# A nanobody against a nuclear transport factor 2 family protein

The site on this Myxococcales bacterium protein poses a mixed chemical problem: a binder must cover aromatic, leucine and methionine side chains while accommodating the positive charges beside them. All structures and binding effects described here are computed, not measured.

Target sequence: MTETTHPAVLASMNSAKFAMAGDKQSWLSLFDDDAFLADPVGPSPFDPSGNGQRGKAAIEGFWDKAIGRSKLTIVASQRIPCANTCAAVLQVTNDLGGGKQTVVDMVGIYEVNDAGKLVSLRVHWSWDQLVAQLKAMGMM

Starting nanobody: DVQLQASGGGSVQAGGSLRLSCVASQNVSNFLLLGWYRQVPGSQRERVALIVYDAPYLAGSVEGRFTISRDNAKNSIYLQMNNLKPEDSAVYYCRAYRGGFYWGQGTQVTVSS

Structure prediction before any mutation:
Amino acid sequence: MTETTHPAVLASMNSAKFAMAGDKQSWLSLFDDDAFLADPVGPSPFDPSGNGQRGKAAIEGFWDKAIGRSKLTIVASQRIPCANTCAAVLQVTNDLGGGKQTVVDMVGIYEVNDAGKLVSLRVHWSWDQLVAQLKAMGMM
Amino acid sequence: DVQLQASGGGSVQAGGSLRLSCVASQNVSNFLLLGWYRQVPGSQRERVALIVYDAPYLAGSVEGRFTISRDNAKNSIYLQMNNLKPEDSAVYYCRAYRGGFYWGQGTQVTVSS
């Protein structure tokens, strides 16, 4: 008896895998050419307009300013498939070195097309929580 | 490991402007935090401005007058100081964070009334 992993669950697993590996090209290959990314959703320093990143060029820009500057550990406590989507409950640790780190809880909503490519990734997390941790460590 | 070279200090009259520069020995796009601190004799260093990823954070006393920026092509960060006041007189230090904190040498800013 053969079980296949749900395509959106697989996309979520591979997104975390490639982000943790620092593998930009493999991570970008998960996205459809016209995909949408919001990380975090809404206005933030990564996206002041809150309009998100549409298309691979914009999504690559997000990698360069955020993931590419980070040393991430990503642990999923749940990945819940529904239709062509997956809701993932994540804990994301960024190792800042020198015994310092940030730990941010996130919920990611992954949507795939029939080819298993991401058409949308929306990640919910708090920039203010990140800043609070940096302040508590005396870094801000 | 990381060498930081601060420059651009000097003497100006109140209301004047200065631009401080800090050149890094490594690519500044790789640093999580970059910033400027200042110190008056007898006091601790105080934070003036910080970049967290690409987000600037200014101390309240300089907000609206100072701007912090990064130029990846020149491996530099800058502090543009406008409408300077005598209370801005201090030694200014740049600082970077990547697995540890690295400090530049100070550059003196003197604002005369």

Numbering runs sequentially along each chain and follows no antibody scheme. Replacements are always in the binder. Each trial is compared with the reference, initially the starting nanobody, and its replacements are kept only if it becomes the new reference.

## 1. L33I + Y97L

Binder L33 rests against target M139. Binder Y97, in CDR3, contacts target L96, K100 and M139 and hydrogen-bonds to the backbone of L96 and G97. The result is a predicted loss. I33 still meets M139, but L97 only grazes the target, and binder R95 loses its hydrogen bond to the M139 backbone. Leucine probably lacks the reach and hydroxyl that suit position 97.

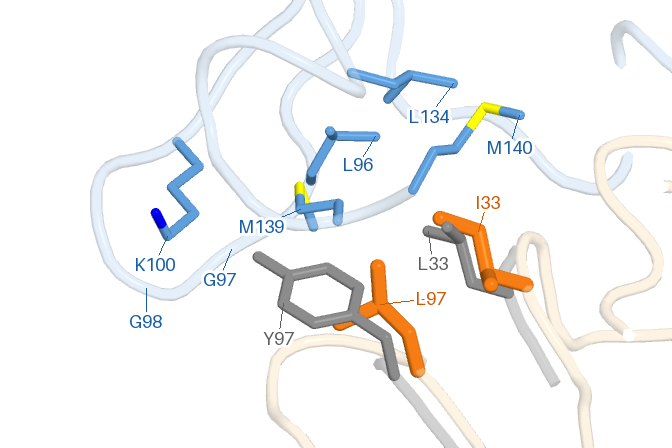
Y97L and L33I near target L96, G97, K100 and M139, with old side chains gray, new ones orange and target residues blue. These views use one predicted model apiece and draw its polar contacts as dashes; the text goes by what most predictions agree on, which may be fewer bonds.

## 2. L32G + L33F + Y53K + A55G

Binder L32, L33 and A55 touch target L96, M139 and P45, respectively. Binder Y53 lies against target F46 and W127 and hydrogen-bonds to N94. The variant is expected to be a much weaker binder. It has no reliable placement, plausibly because the glycines remove nonpolar surface while lysine brings charge to an aromatic patch.

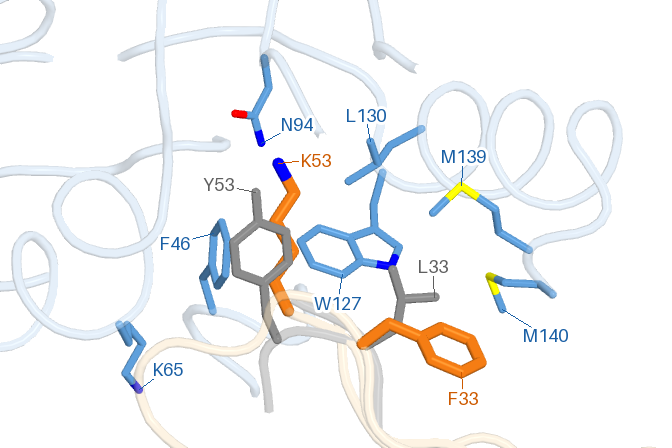
Y53K and L33F laid onto the earlier design's pose, near target F46, W127 and M139.

## 3. V52M + Y57V

Both binder residues contact target M140, and Y57 also hydrogen-bonds to target W127. The pair is expected to hurt binding. M52 meets W127 and L134 instead of M140, while V57 keeps its M140 contact but loses the hydrogen bond. Either shift could be responsible.

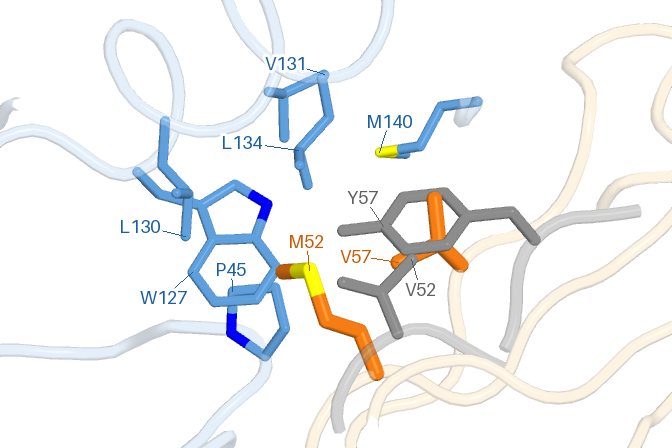
V52M and Y57V near target W127, L134 and M140.

## 4. Y53L + R95M

Binder Y53 engages target F46, W127 and N94, while binder R95 hydrogen-bonds to the backbone of target M139. This variant comes out far behind in the prediction. Its position on the target is uncertain, and losing the ring, the arginine or both may be the cause.

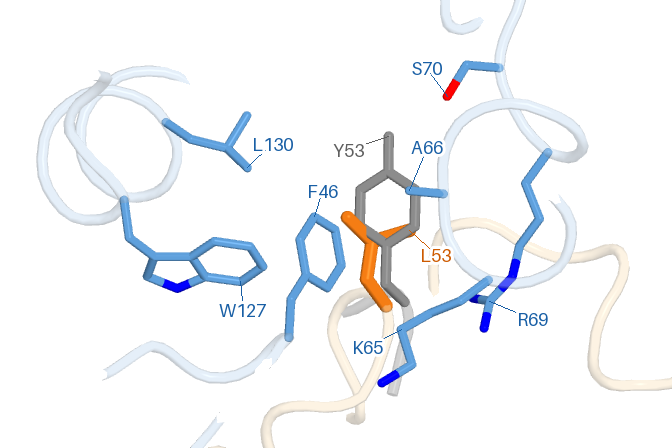
Y53L with target F46, R69, W127 and L130.

## 5. F31I + Y53F + Y97D + G100R

Binder F31 and G100 have no lasting contacts. Y53 sits against target F46 and W127 and bonds to N94, and Y97 spans target L96, G97, K100 and M139. Together the replacements are predicted to diminish binding. F53 gives up the hydrogen bond but contacts target F46, A66, R69, W127 and L130. D97 merely brushes M139, making it the likeliest cause, since I31 and R100 stay clear of the target.

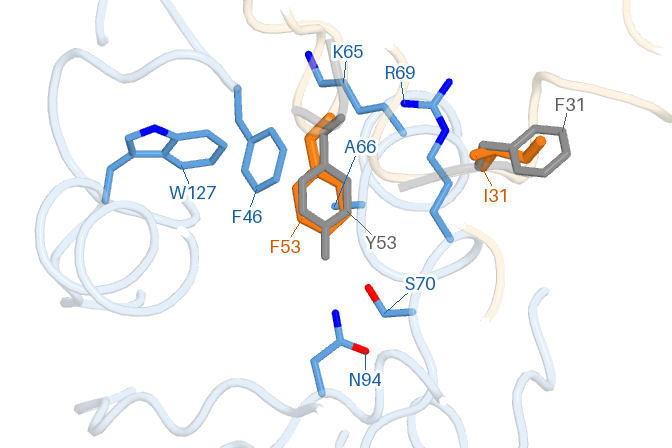
Y53F and F31I, with target F46, A66, R69 and W127.

## 6. D54E

Binder D54 forms a salt bridge with target R69. Lengthening it gives a predicted gain, and the variant becomes the reference. E54 retains the bridge and also lies against target F46 and K65. Its extra methylene probably adds packing while keeping the negative charge near R69.

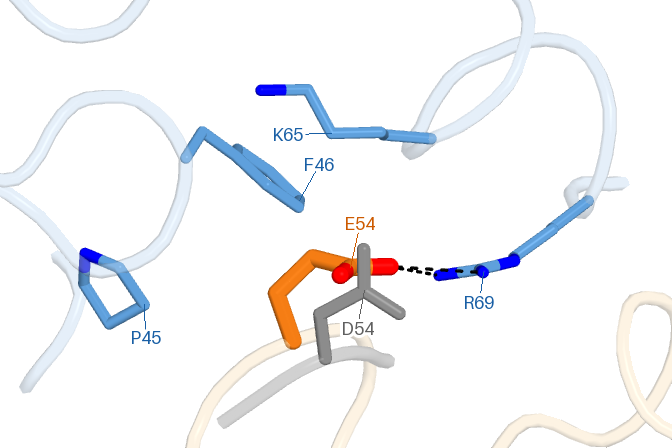
D54E beside target P45, F46, K65 and R69.

## 7. Y53F

In the new reference, binder Y53 contacts target F46, A66, W127 and L130 and hydrogen-bonds to S70 and N94. Predicted binding is essentially unchanged without the hydroxyl. F53 keeps the packing and adds target R69, while the hydrogen bonds disappear, as does the contact between binder L32 and target L96. The ring appears to matter more than the hydroxyl.

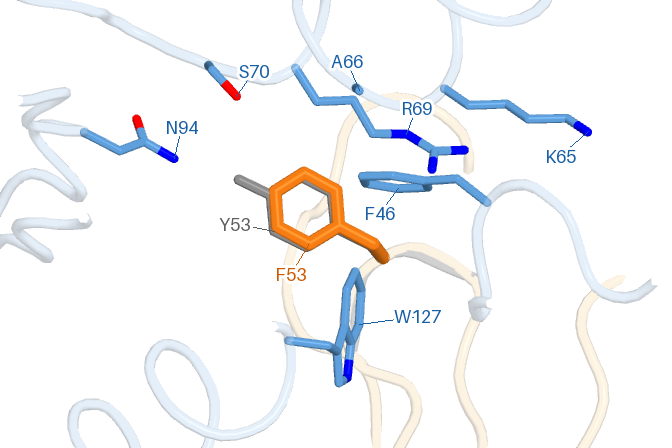
Y53F among target F46, A66, S70, N94 and W127.

## 8. L32I + L33I

These CDR1 leucines touch target L96 and M139, respectively. The pair is predicted to boost binding and enters the reference. I33 reaches target L134 as well as M139, whereas I32 only skims R69, N94 and L96, and binder Y53 loses its bond to target S70. Broader nonpolar contact at 33 may explain the gain, though neither replacement is tested alone.

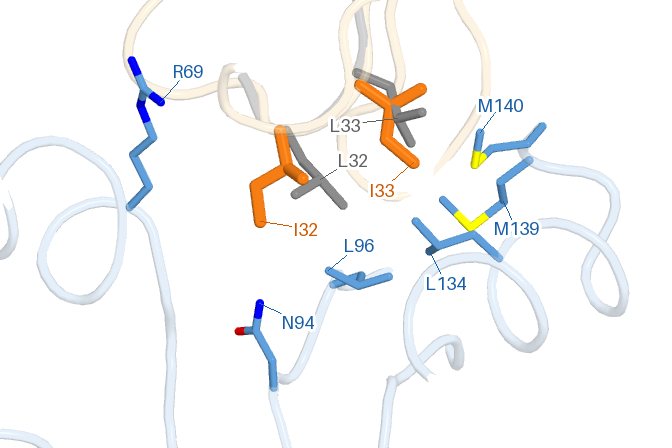
L33I and L32I near target R69, L96, L134 and M139.

## 9. L50H + Y53F + Y97R + F101M

Binder L50 contacts target M140, Y53 occupies the patch around target F46 and W127, and F101 meets target M139. Binder Y97 lies along target L96, K100 and M139 and bonds to the G97 backbone. A large predicted loss follows.

H50 barely reaches M139, M101 makes no stable contact, and F53 packs as in trial 7. R97 bonds to the L96 and G97 backbone and touches M139, but no longer covers L96 or K100. Binder R47 gains a bond to the target G138 backbone, and binder V52 meets target L134. These additions apparently cannot offset the lost nonpolar contact.

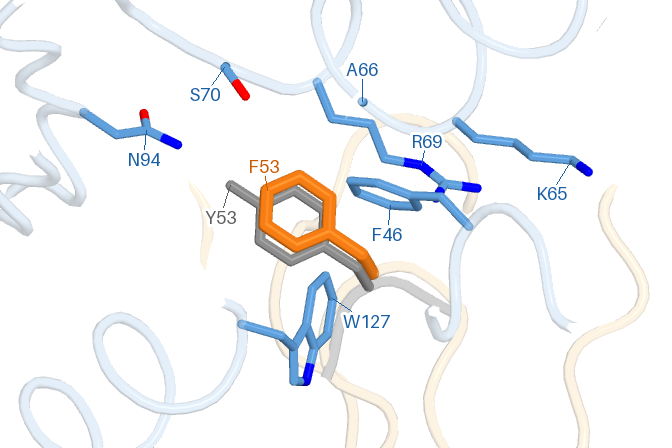
Y53F with target F46, A66, R69 and W127.

## 10. L50T + Y53I + R95T + Y97W

Binder L50 touches target M140, Y53 the F46 and W127 patch, R95 the M139 backbone, and Y97 the surface around L96. The combination is expected to hurt greatly. No dependable binding geometry emerges, so the effect of disturbing so much of the interface cannot be assigned to one replacement.

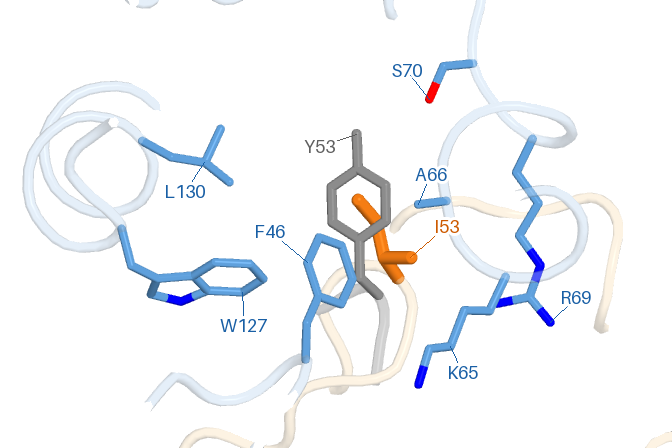
Y53I with target F46, A66, W127 and L130.

## 11. Y53F + P56L + R98K + G100R

Of these binder residues, only Y53 consistently engages the target, at F46, A66, N94, W127 and L130. The variant comes out ahead in the prediction and becomes the reference. F53 trades the N94 hydrogen bond for contact with target R69, and binder I32 also settles against R69. L56, K98 and R100 make no lasting contacts. Since Y53F alone was neutral earlier, the contacts do not fully explain the gain.

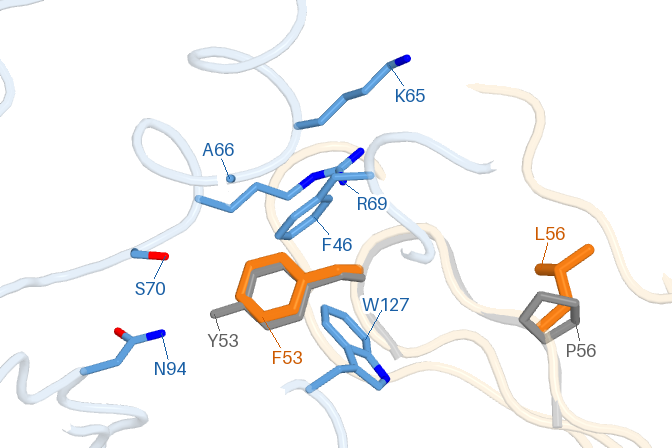
Y53F and P56L, with target F46, A66, R69 and W127.

## 12. Y97D

Binder Y97 contacts target L96, K100 and M139 and bonds to the G97 backbone. Aspartate here is expected to make a weaker binder. D97 only grazes M139, although binder G99 gains a backbone hydrogen bond with target L96. A short, charged side chain evidently cannot cover this surface, even with positive K100 nearby.

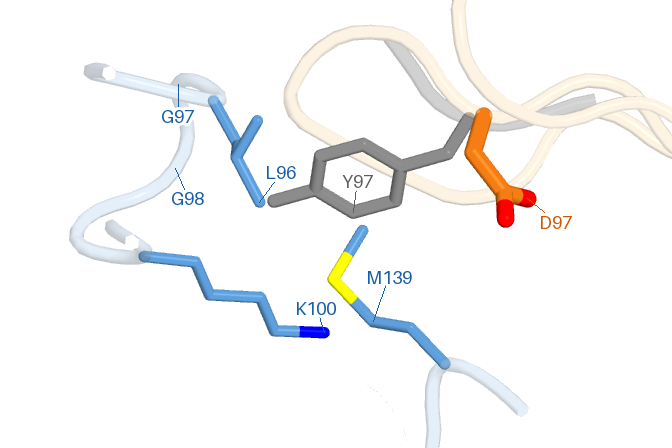
Y97D near target L96, G97, K100 and M139.

## 13. F53W + E54I

Binder F53 contacts target F46, A66, R69, W127 and L130. Binder E54 touches target P45, F46 and K65 and pairs with R69. The outcome is a predicted loss. W53 gains a hydrogen bond to target S70 but leaves A66 and W127, while I54 retains only F46 and K65. The missing salt bridge, a poorer fit of the larger ring, or both could account for it.

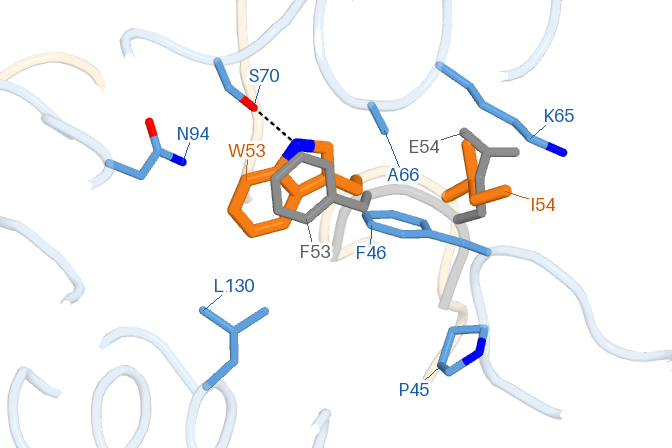
F53W and E54I near target P45, F46, K65 and S70.

## 14. N30K

Binder N30 has no persistent target contact. Lysine leaves predicted binding about level. K30 only skims target G68 and R69, probably too lightly to matter.

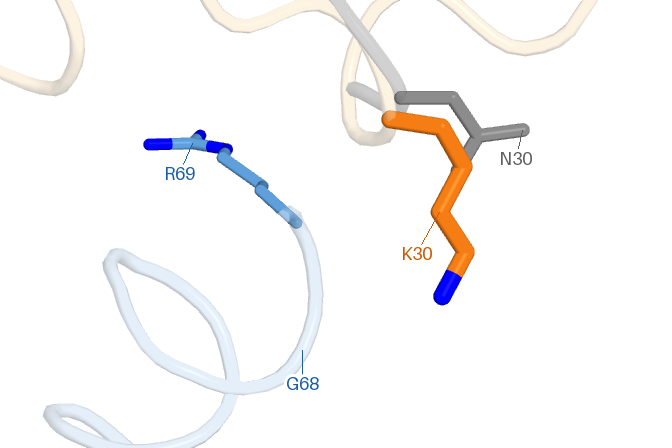
N30K beside target G68 and R69.

## 15. L58Y

Binder L58 does not consistently touch the target. The prediction shows no appreciable change. Y58 also stays clear, which likely explains the tolerance.

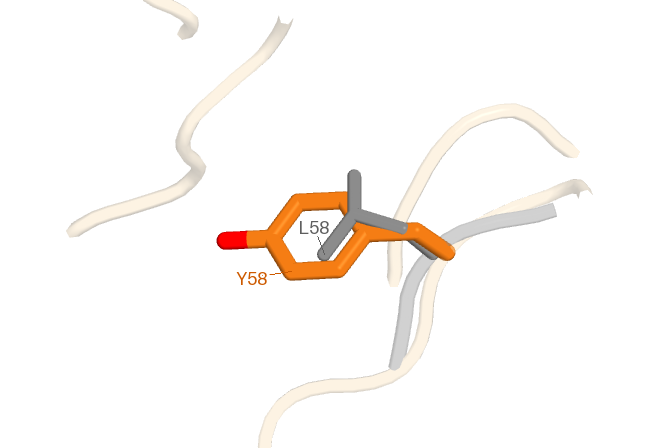
L58Y, with no target residue close enough to be drawn.

## 16. F53V

The ring of binder F53 contacts target F46, A66, R69, W127 and L130. Valine is predicted to diminish binding sharply. V53 reaches only F46, and binder I32 loses contact with target R69. Being nonpolar seems insufficient without the size to fill this pocket.

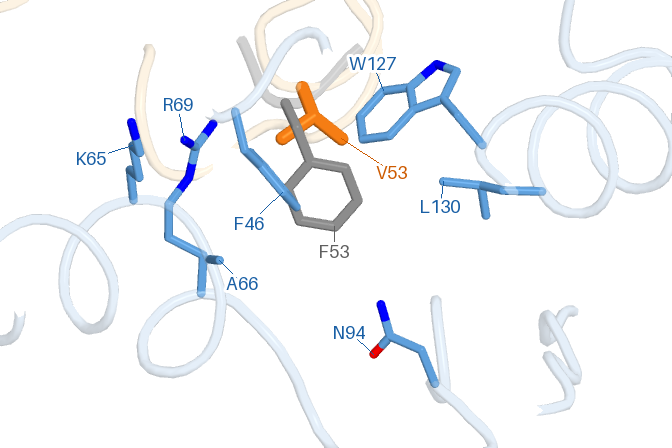
F53V among target F46, A66, R69, W127 and L130.

## What this target wants

The best design overall comes from trial 11 and carries L32I + L33I + Y53F + D54E + P56L + R98K + G100R. It is expected to be a much stronger binder than the start, and its interface is modelled with confidence.

Final nanobody: DVQLQASGGGSVQAGGSLRLSCVASQNVSNFIILGWYRQVPGSQRERVALIVFEALYLAGSVEGRFTISRDNAKNSIYLQMNNLKPEDSAVYYCRAYKGRFYWGQGTQVTVSS

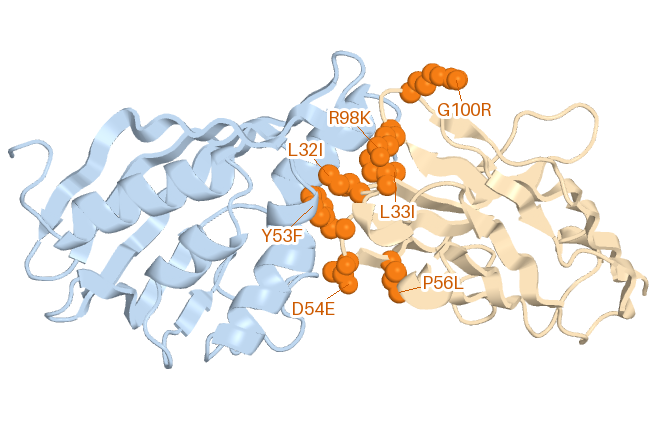
The final complex, with the target pale blue, the binder pale orange and side chains that differ from the start as orange spheres.

The predictions favor phenylalanine or tyrosine at binder position 53, filling the pocket around target F46 and W127, and glutamate at 54, pairing with target R69. They favor tyrosine at 97, covering target L96, K100 and M139 while bonding to the G97 backbone.

With less certainty, because these positions change only in combinations, they favor isoleucines at binder 32 and 33 and nonpolar L50, V52 and F101 against target M139 and M140. The same holds for the hydrogen bonds from binder Y57 to target W127 and from binder R95 to the target M139 backbone.

Binder positions 30 and 58 tolerate the replacements tried. The predictions argue against a small side chain at 53, aspartate at 97, and combinations that strip nonpolar cover from the target's methionines.